# Substitutions in a minibinder against a Moorena calcium-binding protein

The target is a calcium-binding protein from an unclassified Moorena, or possibly one domain of it: MSITTINGNSTVRGTQGNDELTGGDGDDVLIGGFGTDTLTGGNGSDTFVLGLETTSPITDPFLADVITDFNTADNDKIGLTGGLSGEDILLEVLDSNGDGIVDATLVKFNNDILAVVQGTVDGQSASTLTDADFITVSDPILA

The starting design is a 65-residue minibinder: QRFLYYRIRNLRVEPSDLPGYYLIIADKYYIYENEDGSLRIRFVRVIARVPERRLERNLRYYREQ

In silico complex, binder last:
């Protein structure tokens, strides 16, 4: 795992194993890499980088990467690599803990689950994420 | 346990509260095999909010599962 911090803004890069990444304060970029990772942006406007080249292909939602604290009000973004854009993404909702309450969004490309985003379901059981929450990232190292 | 496959049932479309969007709704069953060879089923409700321009493409995805 590598961390580069400039003026309080961190770029956090995981390994090929299962990692727990935390951005902390500042406007951070989190890149989980392969494996099942847990990503926490913290305060500030954070970018969670997902894609076929930076995220393991997962069809079982309970083994996917997890974004724990995505917050549209903080202008957090999901950054898509590998030529993907929000138009390529299907958003489903999930009861992530089996309690009967839908609480998370699955970010999918075809059958691949790029991440499970906790806390992004409104009181009508629909995802709060929209196309505006996604950006295309052409170089995940510099995002 | 290991994941085997999933099934989609009761696929339907309803209008969303957000204008220009639709909800694709279905019941999804993930099928796992325990170490003793018995099966375990986990139920997930699919609710996907999609804009009208993507509705037919995303419906086809679910129908072809």
């Amino acid at each position: 795992m590598s961390i580069t911090t400039i003026n309080g803004n961190s770029t956090v890069r995981g390994t090929q194993g299962n990692d727990e990444l935390t951005g902390g304060d500042g406007d951070d970029v989190l890149i989980g890499g392969f494996g099942t990772d847990t990503l926490t942006g913290g305060n500030g406007s954070d970018t969670f980088v997902l894609g076929l080249e930076t995220t393991s292909p997962i069809t079982d939602p309970f083994l996917a990467d997890v974004i724990t604290d995505f917050n549209t009000a903080d202008n957090d973004k999901i950054g898509l690599t590998g030529g993907l854009s929000g138009e390529d993404i299907l958003l489903e909702v999930l009861d992530s803990n089996g309690d009967g309450i839908v609480d998370a969004t699955l970010v999918k490309f075809n059958n691949d689950i790029l991440a499970v985003v906790q806390g992004t379901v409104d009181g009508q059981s629909a995802s709060t994420l929209t196309d505006a929450d996604f950006i295309t990232v052409s170089d995940p190292i510099l995002a | 346990q290991r994941f085997l496959y999933y099934r989609i049932r009761n696929l339907r479309v309803e209008p969303s509260d957000l204008p220009g969007y639709y909800l694709i709704i279905a019941d999804k069953y993930y099928i796992y095999e325990n170490e003793d060879g018995s099966l375990r089923i986990r139920f997930v409700r699919v609710i996907a909010r999609v804009p009208e321009r993507r509705l037919e493409r995303n419906l086809r995805y679910y129908r072809e599962q």

The site centers on a target strand running from Leu90 to Leu94, where Glu92 sits among hydrophobic residues, with Lys108 and Asn111 nearby. Around it lie the target's Thr59–Phe62 patch, its Asp122–Thr130 loop and its acidic Glu87, Asp88 and Asp131. The binder meets this surface mainly with its third and fourth strands and its helix. All structures and binding changes are computed predictions, not laboratory measurements.

Each trial alters the running best, which is initially the starting design. Residues belong to the binder unless attributed to the target.

## 1. Tyr30Lys

Tyr30, on the third strand, rests against target Pro61. Carrying Tyr30Lys, the binder is predicted to attach less firmly. No reliable bound structure emerges, but a flexible, charged chain is probably a poor replacement for an aromatic face beside proline.

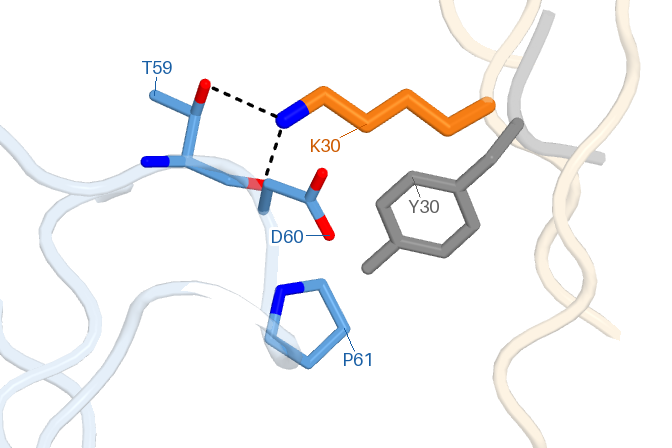
Tyr30Lys beside target Thr59, Asp60 and Pro61, with the old side chain gray, the new one orange and target residues blue. Each close-up shows one of several predicted models, with close polar atoms joined by dashes; some don't hold up in repeat predictions, and the text doesn't count them.

## 2. Arg42Ala/Ala48Pro/Arg49Val

On the fourth strand, Arg42 contacts target Phe62, and Ala48 grazes target Leu90 and Leu91. Arg49 forms a salt bridge with target Asp122, touches target Ala126 and hydrogen-bonds to the target's Ser127 backbone. With these substitutions, the binder is expected to bind less tightly. Its placement is uncertain. Losing the arginine contacts could be responsible, as could proline distorting the strand.

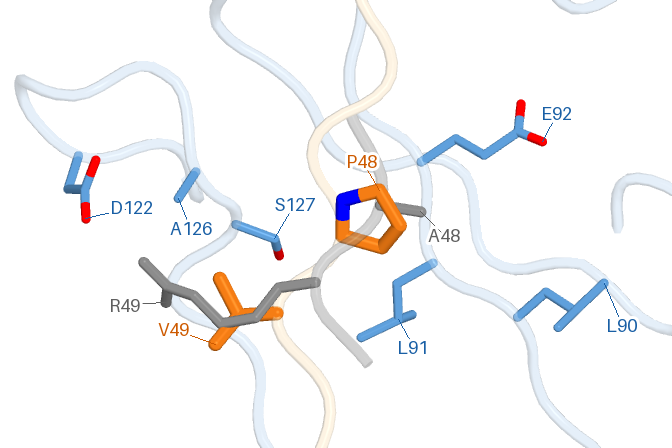
Arg49Val and Ala48Pro with target Leu90, Leu91, Asp122 and Ser127.

## 3. Arg49Ile

Here Arg49, the partner of target Asp122 and Ser127, changes alone. Relative to the running best, Arg49Ile weakens the predicted association. The complex cannot be modelled with confidence. Isoleucine suits a strand but offers neither charge nor side-chain hydrogen bonds, which suggests that this target loop favors a polar partner.

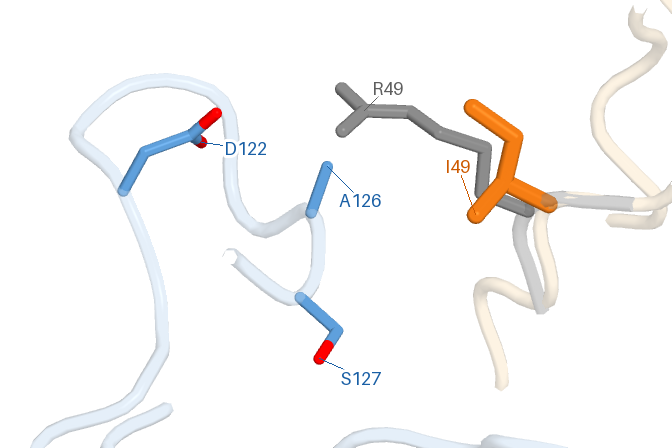
Arg49Ile with target Asp122, Ala126 and Ser127.

## 4. Phe3His

Phe3, on the first strand, only brushes target Thr59 and Asp60. Carrying Phe3His, the binder is predicted to attach about as firmly, and the substitution is not kept. His3 finds no consistent partner, while Leu4 settles against target Asp60. There is probably little contact to lose here.

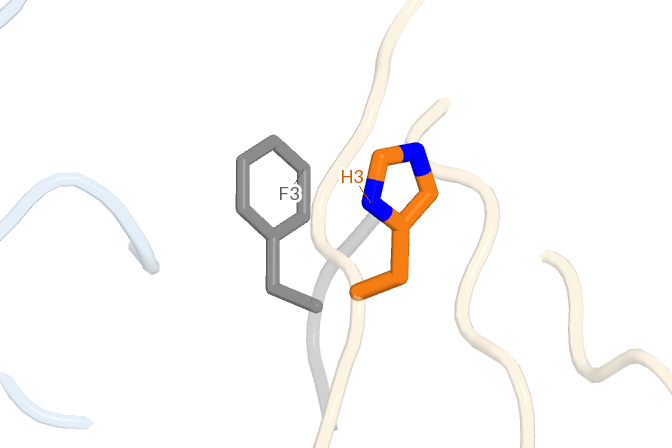
Phe3His, with the old binder superimposed on the new pose and no target residue near enough to draw.

## 5. Tyr61Asn

Tyr61, on the helix, lies against target Leu90 and Asn110 and hydrogen-bonds to the target's Lys108, Asn111 and Asn110 backbone. With Tyr61Asn, the binder is expected to bind about as tightly, so the running best stands. Asn61 merely grazes target Leu90, and Val44 gains contact with target Phe62. The tyrosine's hydrogen bonds apparently bring little net benefit, perhaps because water can satisfy the same groups.

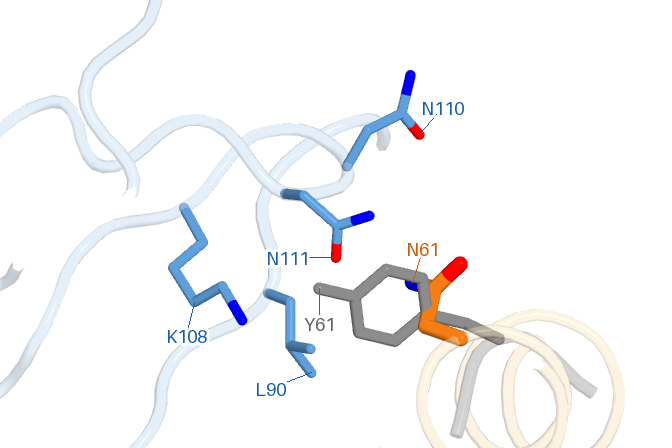
Tyr61Asn with target Leu90, Lys108, Asn110 and Asn111.

## 6. Arg42Gln/Arg57Ser/Gln65Glu

Arg42 touches target Phe62, helical Arg57 hydrogen-bonds to the target's Glu87 backbone, and terminal Gln65 skims target Asn111. Relative to the running best, these substitutions weaken the computed association. No dependable pose results. Together they make the binder more negative, which plausibly disfavors an acidic site, though none can be singled out.

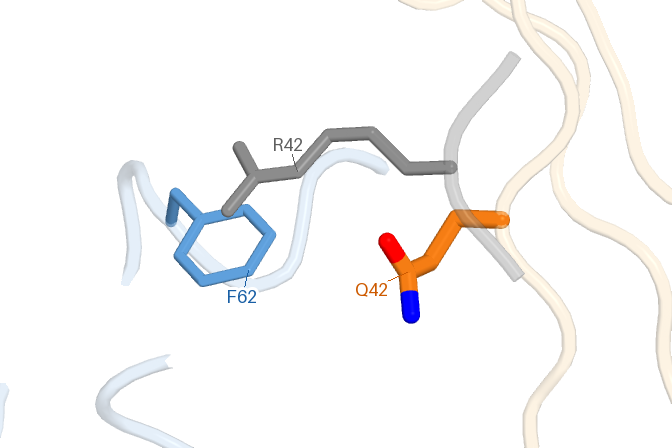
Arg42Gln with target Phe62.

## 7. Lys28Arg

Lys28, on the third strand, sits near the like charge of target Lys108. Carrying Lys28Arg, the binder is predicted to attach more firmly, and this variant becomes the running best. Arg28 remains near that lysine but forms a salt bridge with target Glu92. Val44 also meets target Phe62, and Gln65 hydrogen-bonds to target Asn111. Arginine's longer reach and broad guanidinium group likely allow a pairing that lysine misses.

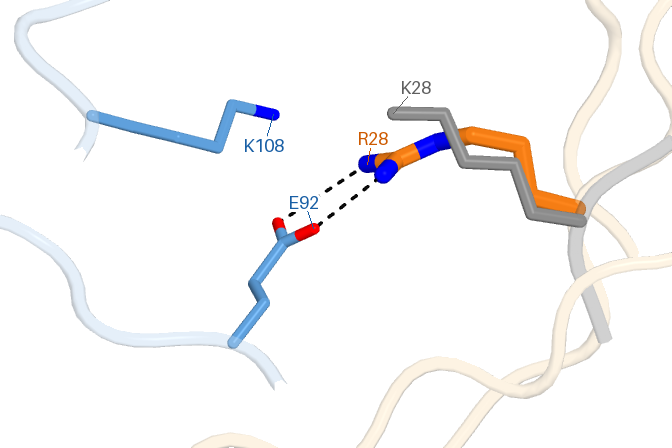
Lys28Arg with target Glu92 and Lys108.

## 8. Arg42Met/Val44Trp/Arg57Lys

Arg42 and Val44 both contact target Phe62, while Arg57 bonds to the target's Glu87 backbone. With these substitutions, the binder is expected to bind less tightly. Met42 retains target Phe62, Trp44 reaches target Pro61 and Leu94, and Arg54 gains a hydrogen bond to the target's Ile89 backbone. However, Lys57 scarcely reaches target Glu87 and Asp88, and Gln65 loses its bond to target Asn111. The added hydrophobic bulk seemingly fails to offset the polar losses.

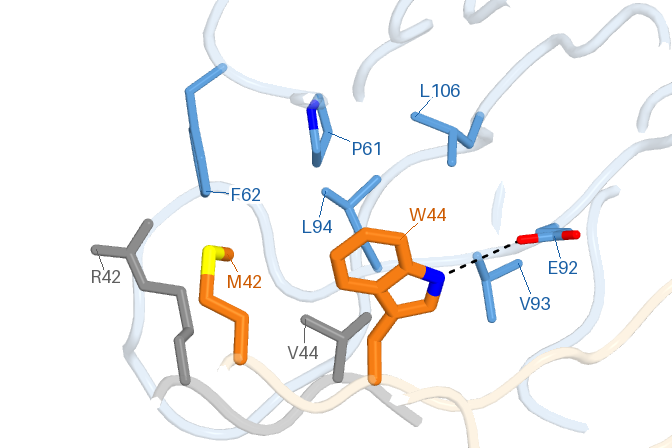
Val44Trp and Arg42Met with target Pro61, Phe62 and Leu94.

## 9. Tyr6Met/Arg45Glu/Ile47Asn

Tyr6, on the first strand, hydrogen-bonds to target Asn111. On the fourth, Arg45 lightly touches target Val93, while Ile47 pairs with that residue's backbone and contacts target Val93, Ser125 and Ala126. Relative to the running best, the substitutions strengthen the predicted association, and all are carried forward.

The binder shifts, and Glu45 takes over the backbone pairing with target Val93. Asn47 hydrogen-bonds to the backbone of target Gln124 and Ser125, and its own backbone pairs with that of target Ser127. Met6 rests on target Asn111, and Gln1 bonds to target Asp60. Tyr30 leaves target Pro61 to bond with target Glu92 and Lys108, while Asp17 releases target Gln124. Asparagine's amide plausibly suits the exposed loop backbone, but its contribution is not isolated.

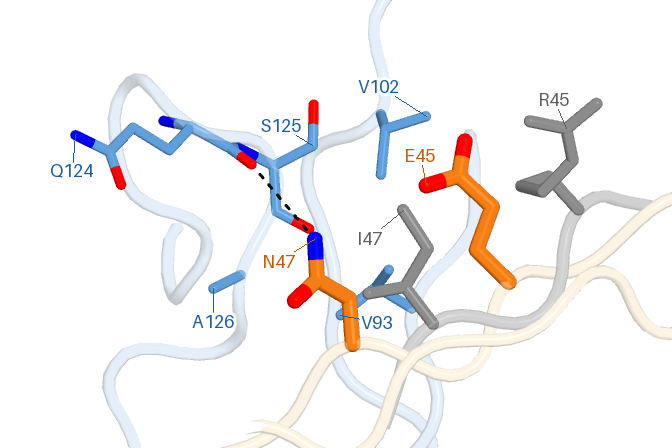
Ile47Asn and Arg45Glu with target Val93, Gln124, Ser125 and Ala126.

## 10. Arg28Tyr/Asn47Val/Tyr62Phe

Arg28 pairs with target Glu92, and Asn47 holds the target's Gln124–Ser127 segment. Helical Tyr62 contacts target Leu90 and hydrogen-bonds to target Glu92. Carrying these substitutions, the binder is predicted to attach far less firmly. No trustworthy structure is obtained. Each change removes a polar group used at the interface, so the losses may compound.

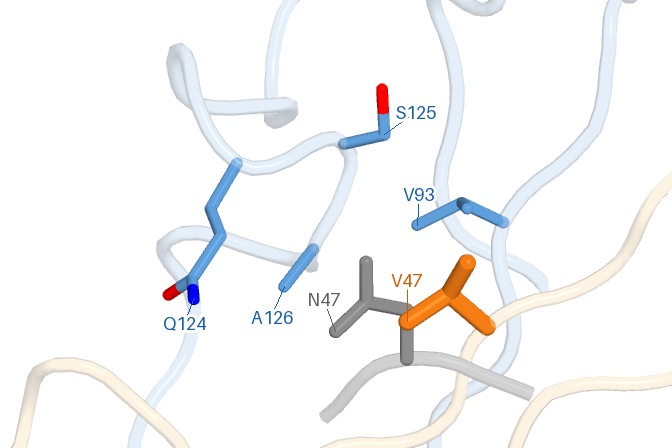
Asn47Val with target Val93, Gln124, Ser125 and Ala126.

## 11. Phe3Leu/Asn47Arg/Tyr61Phe

Phe3 now rests on target Thr59, Asn47 engages the target loop, and Tyr61 bonds to target Lys108, Asn110 and Asn111. With these substitutions, the binder is expected to bind far less tightly. Leu3 hardly reaches target Thr59, Arg47 keeps target Gln124 and Ser125 but loses target Ala126 and Ser127, and Phe61 retains only its packing. The hydrogen bonds that Gln1 and Tyr30 gained in trial 9 disappear, and Asp17 and Tyr30 resume their earlier contacts. The combination may partly undo that trial's shift.

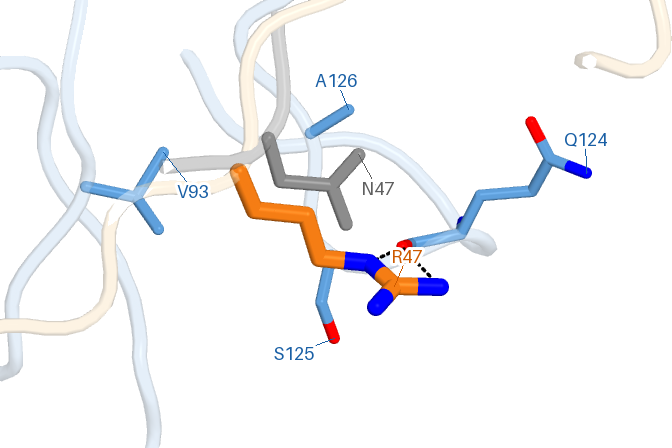
Asn47Arg with target Val93, Gln124, Ser125 and Ala126.

## 12. Tyr21Phe

Tyr21, on the third strand, makes only glancing contact with target Thr130 and Asp131. Relative to the running best, Tyr21Phe greatly weakens the modelled association. The binder cannot be placed reliably. The hydroxyl may matter beside the aspartate, but such slight contacts do not explain so large a loss.

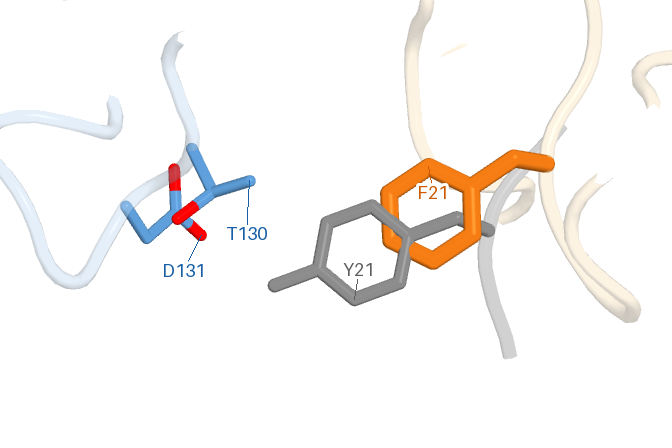
Tyr21Phe with target Thr130 and Asp131.

## 13. Gln65Lys

Gln65, at the binder's C terminus, just reaches target Asn111. Carrying Gln65Lys, the binder is predicted to attach far less firmly. Its bound position is unresolved. Repulsion from target Lys108 is conceivable, although the glutamine's marginal contact does not account for the result.

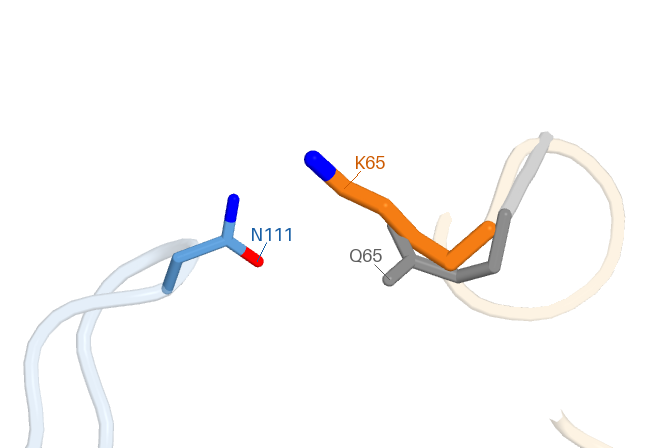
Gln65Lys with target Asn111.

## 14. Tyr32Lys

Tyr32, on the third strand, lies against target Asp60 and hydrogen-bonds to the target's Thr59 backbone. With Tyr32Lys, the binder is expected to bind less tightly. Lys32 forms a salt bridge with target Asp60, and Tyr30, Arg49 and Tyr62 gain packing. However, Gln1 and Tyr30 lose their bonds to target Asp60 and Glu92, respectively, and Met6 leaves target Asn111. A charge pair apparently cannot replace the ring's fit.

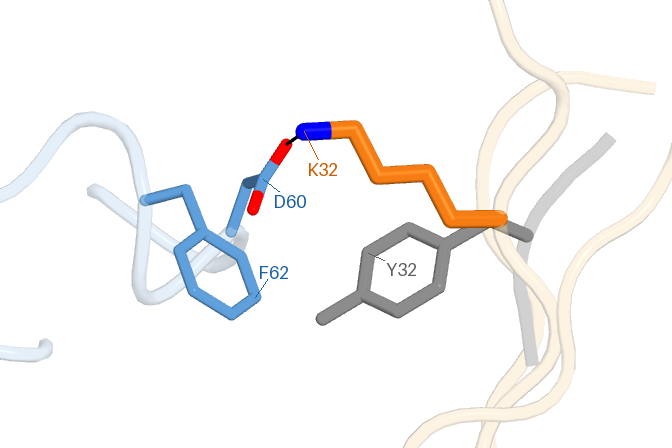
Tyr32Lys with target Asp60 and Phe62, the old binder superimposed on the new pose.

## 15. Tyr62Trp

Tyr62 sits against target Leu90 and hydrogen-bonds to target Glu92. Relative to the running best, Tyr62Trp greatly weakens the predicted association. No convincing pose is found. The larger indole lacks the hydroxyl and may crowd the target's central strand.

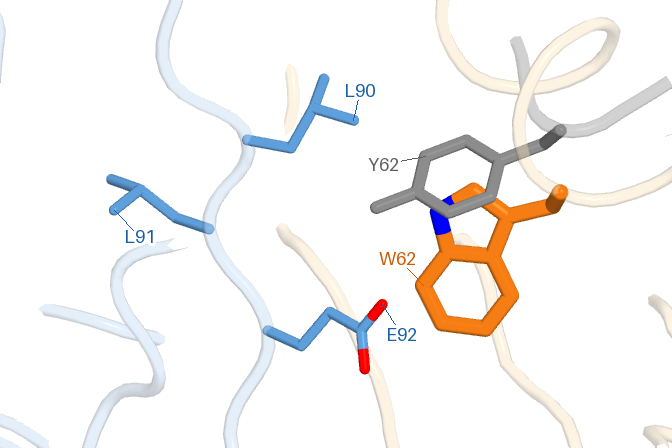
Tyr62Trp with target Leu90, Leu91 and Glu92.

## 16. Tyr61Leu

Tyr61 still contacts target Leu90 and bonds to target Lys108, Asn110 and Asn111. Carrying Tyr61Leu, the binder is predicted to attach far more firmly, and this variant becomes the running best.

Leu61 touches only target Leu90. Elsewhere, Tyr21 now packs against and hydrogen-bonds to target Asp131, and Arg42 reaches target Pro61. Val44 leaves target Leu106, Val46 draws back from target Glu92, and Arg53 loses its salt bridge with target Glu87. Asparagine at position 61 is neutral in the starting design, where it sheds both the hydrogen bonds and most of the packing. Leucine probably preserves the useful hydrophobic contact while letting the binder settle without a bulky ring.

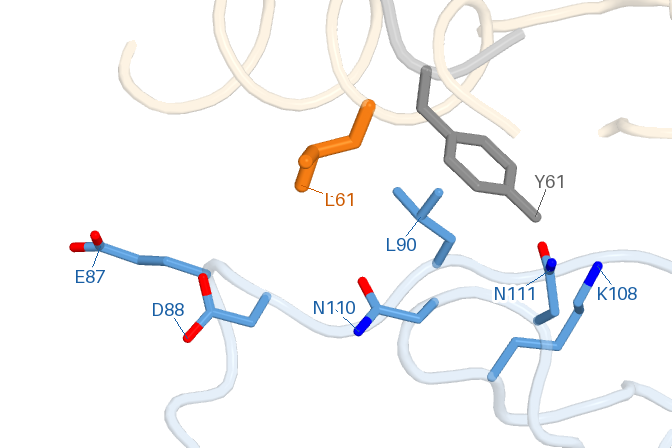
Tyr61Leu with target Leu90, Lys108, Asn110 and Asn111.

## 17. Val46Arg

Val46, on the fourth strand, lightly touches target Leu91 and Glu92. With Val46Arg, the binder is expected to bind far less tightly. The resulting complex is too uncertain to interpret. Despite the nearby glutamate, a long, charged side chain may lack room here or be repelled by Arg28 and target Lys108.

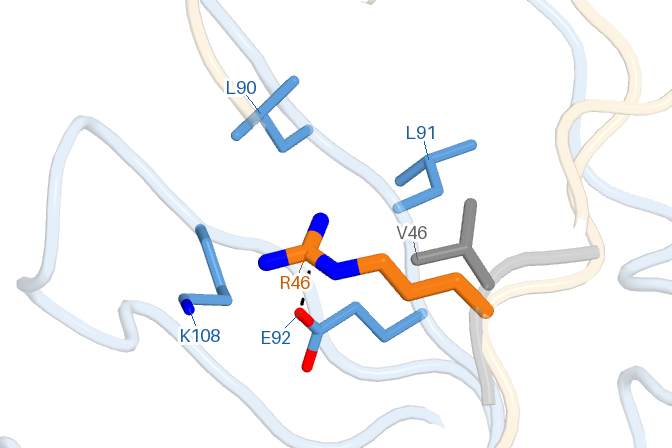
Val46Arg with target Leu90, Leu91, Glu92 and Lys108.

## 18. Tyr62Leu

Tyr62 contacts target Leu90 and now hydrogen-bonds to the target's Leu91 backbone. Relative to the running best, Tyr62Leu weakens the computed association. Leu62 keeps the packing but not the bond. Leu61 gains contact with target Asp88, while Asn58 and Gln65 leave target Leu90. Together with trial 15, this suggests that tyrosine's size and hydroxyl both suit the position.

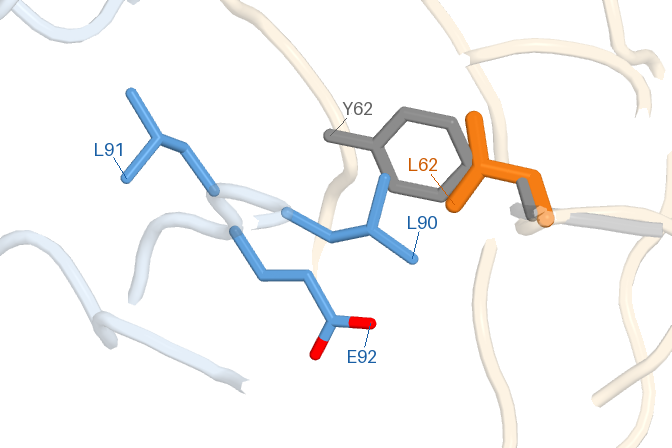
Tyr62Leu with target Leu90, Leu91 and Glu92.

## 19. Pro51Ala

Pro51, where the fourth strand approaches the helix, rests against target Asp131. Carrying Pro51Ala, the binder is predicted to attach far less firmly. No reliable arrangement emerges. Beyond its direct contact, proline's rigid ring may help orient the helix.

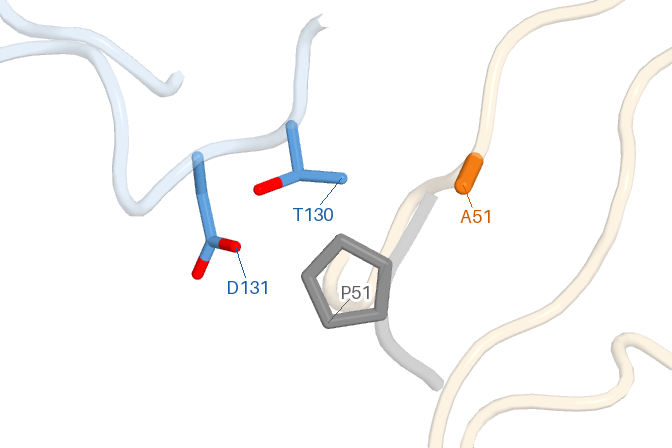
Pro51Ala with target Thr130 and Asp131, the variant superimposed on the earlier design's pose.

## The final design and the target's preferences

The best design overall comes from trial 16 and carries Tyr6Met/Lys28Arg/Arg45Glu/Ile47Asn/Tyr61Leu. It is predicted to bind far more tightly than the starting design, through a confidently modelled interface.

Its sequence is: QRFLYMRIRNLRVEPSDLPGYYLIIADRYYIYENEDGSLRIRFVEVNARVPERRLERNLRLYREQ

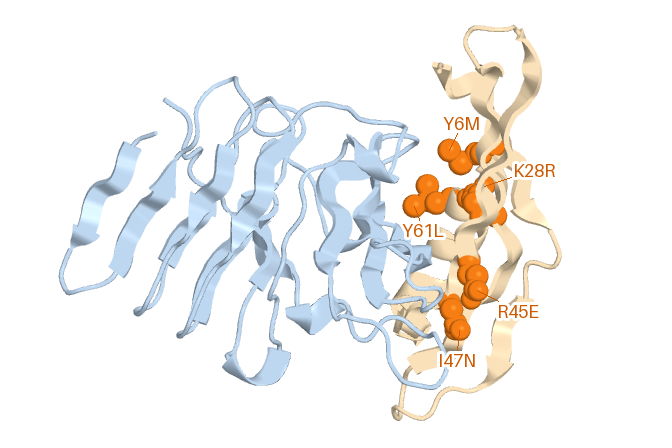
The final complex, with the target pale blue, the binder pale orange and side chains that differ from the start as orange spheres.

Along the target's central strand, the predictions favor backbone pairing between position 45 and target Val93, flanked by the compact Val44, Val46 and Ala48. Target Glu92 is served by arginine at 28 and a tyrosine hydroxyl at 30. Over target Leu90, neighboring helix positions differ: 61 favors aliphatic leucine, whereas 62 favors tyrosine.

At the target's Asp122–Thr130 loop, the predictions favor arginine at 49 and probably a small amide at 47, although that position changes only alongside others. Near target Asp131 they favor tyrosine at 21 and proline at 51, and near target Asp60, tyrosine at 32. Arginines at 42, 53 and 57 complement target aspartates, though their separate contributions are untested.

The predictions disfavor adding positive charge simply because the site is acidic: lysine at 30, 32 or 65 and arginine at 46 each weaken modelled binding. They also disfavor a hydrophobic replacement at 49, a larger ring at 62 and the removal of several interface arginines together. Fit appears to matter more than accumulating polar contacts, since predicted binding falls despite a new salt bridge at 32 and rises sharply when leucine replaces a hydrogen-bonded tyrosine at 61.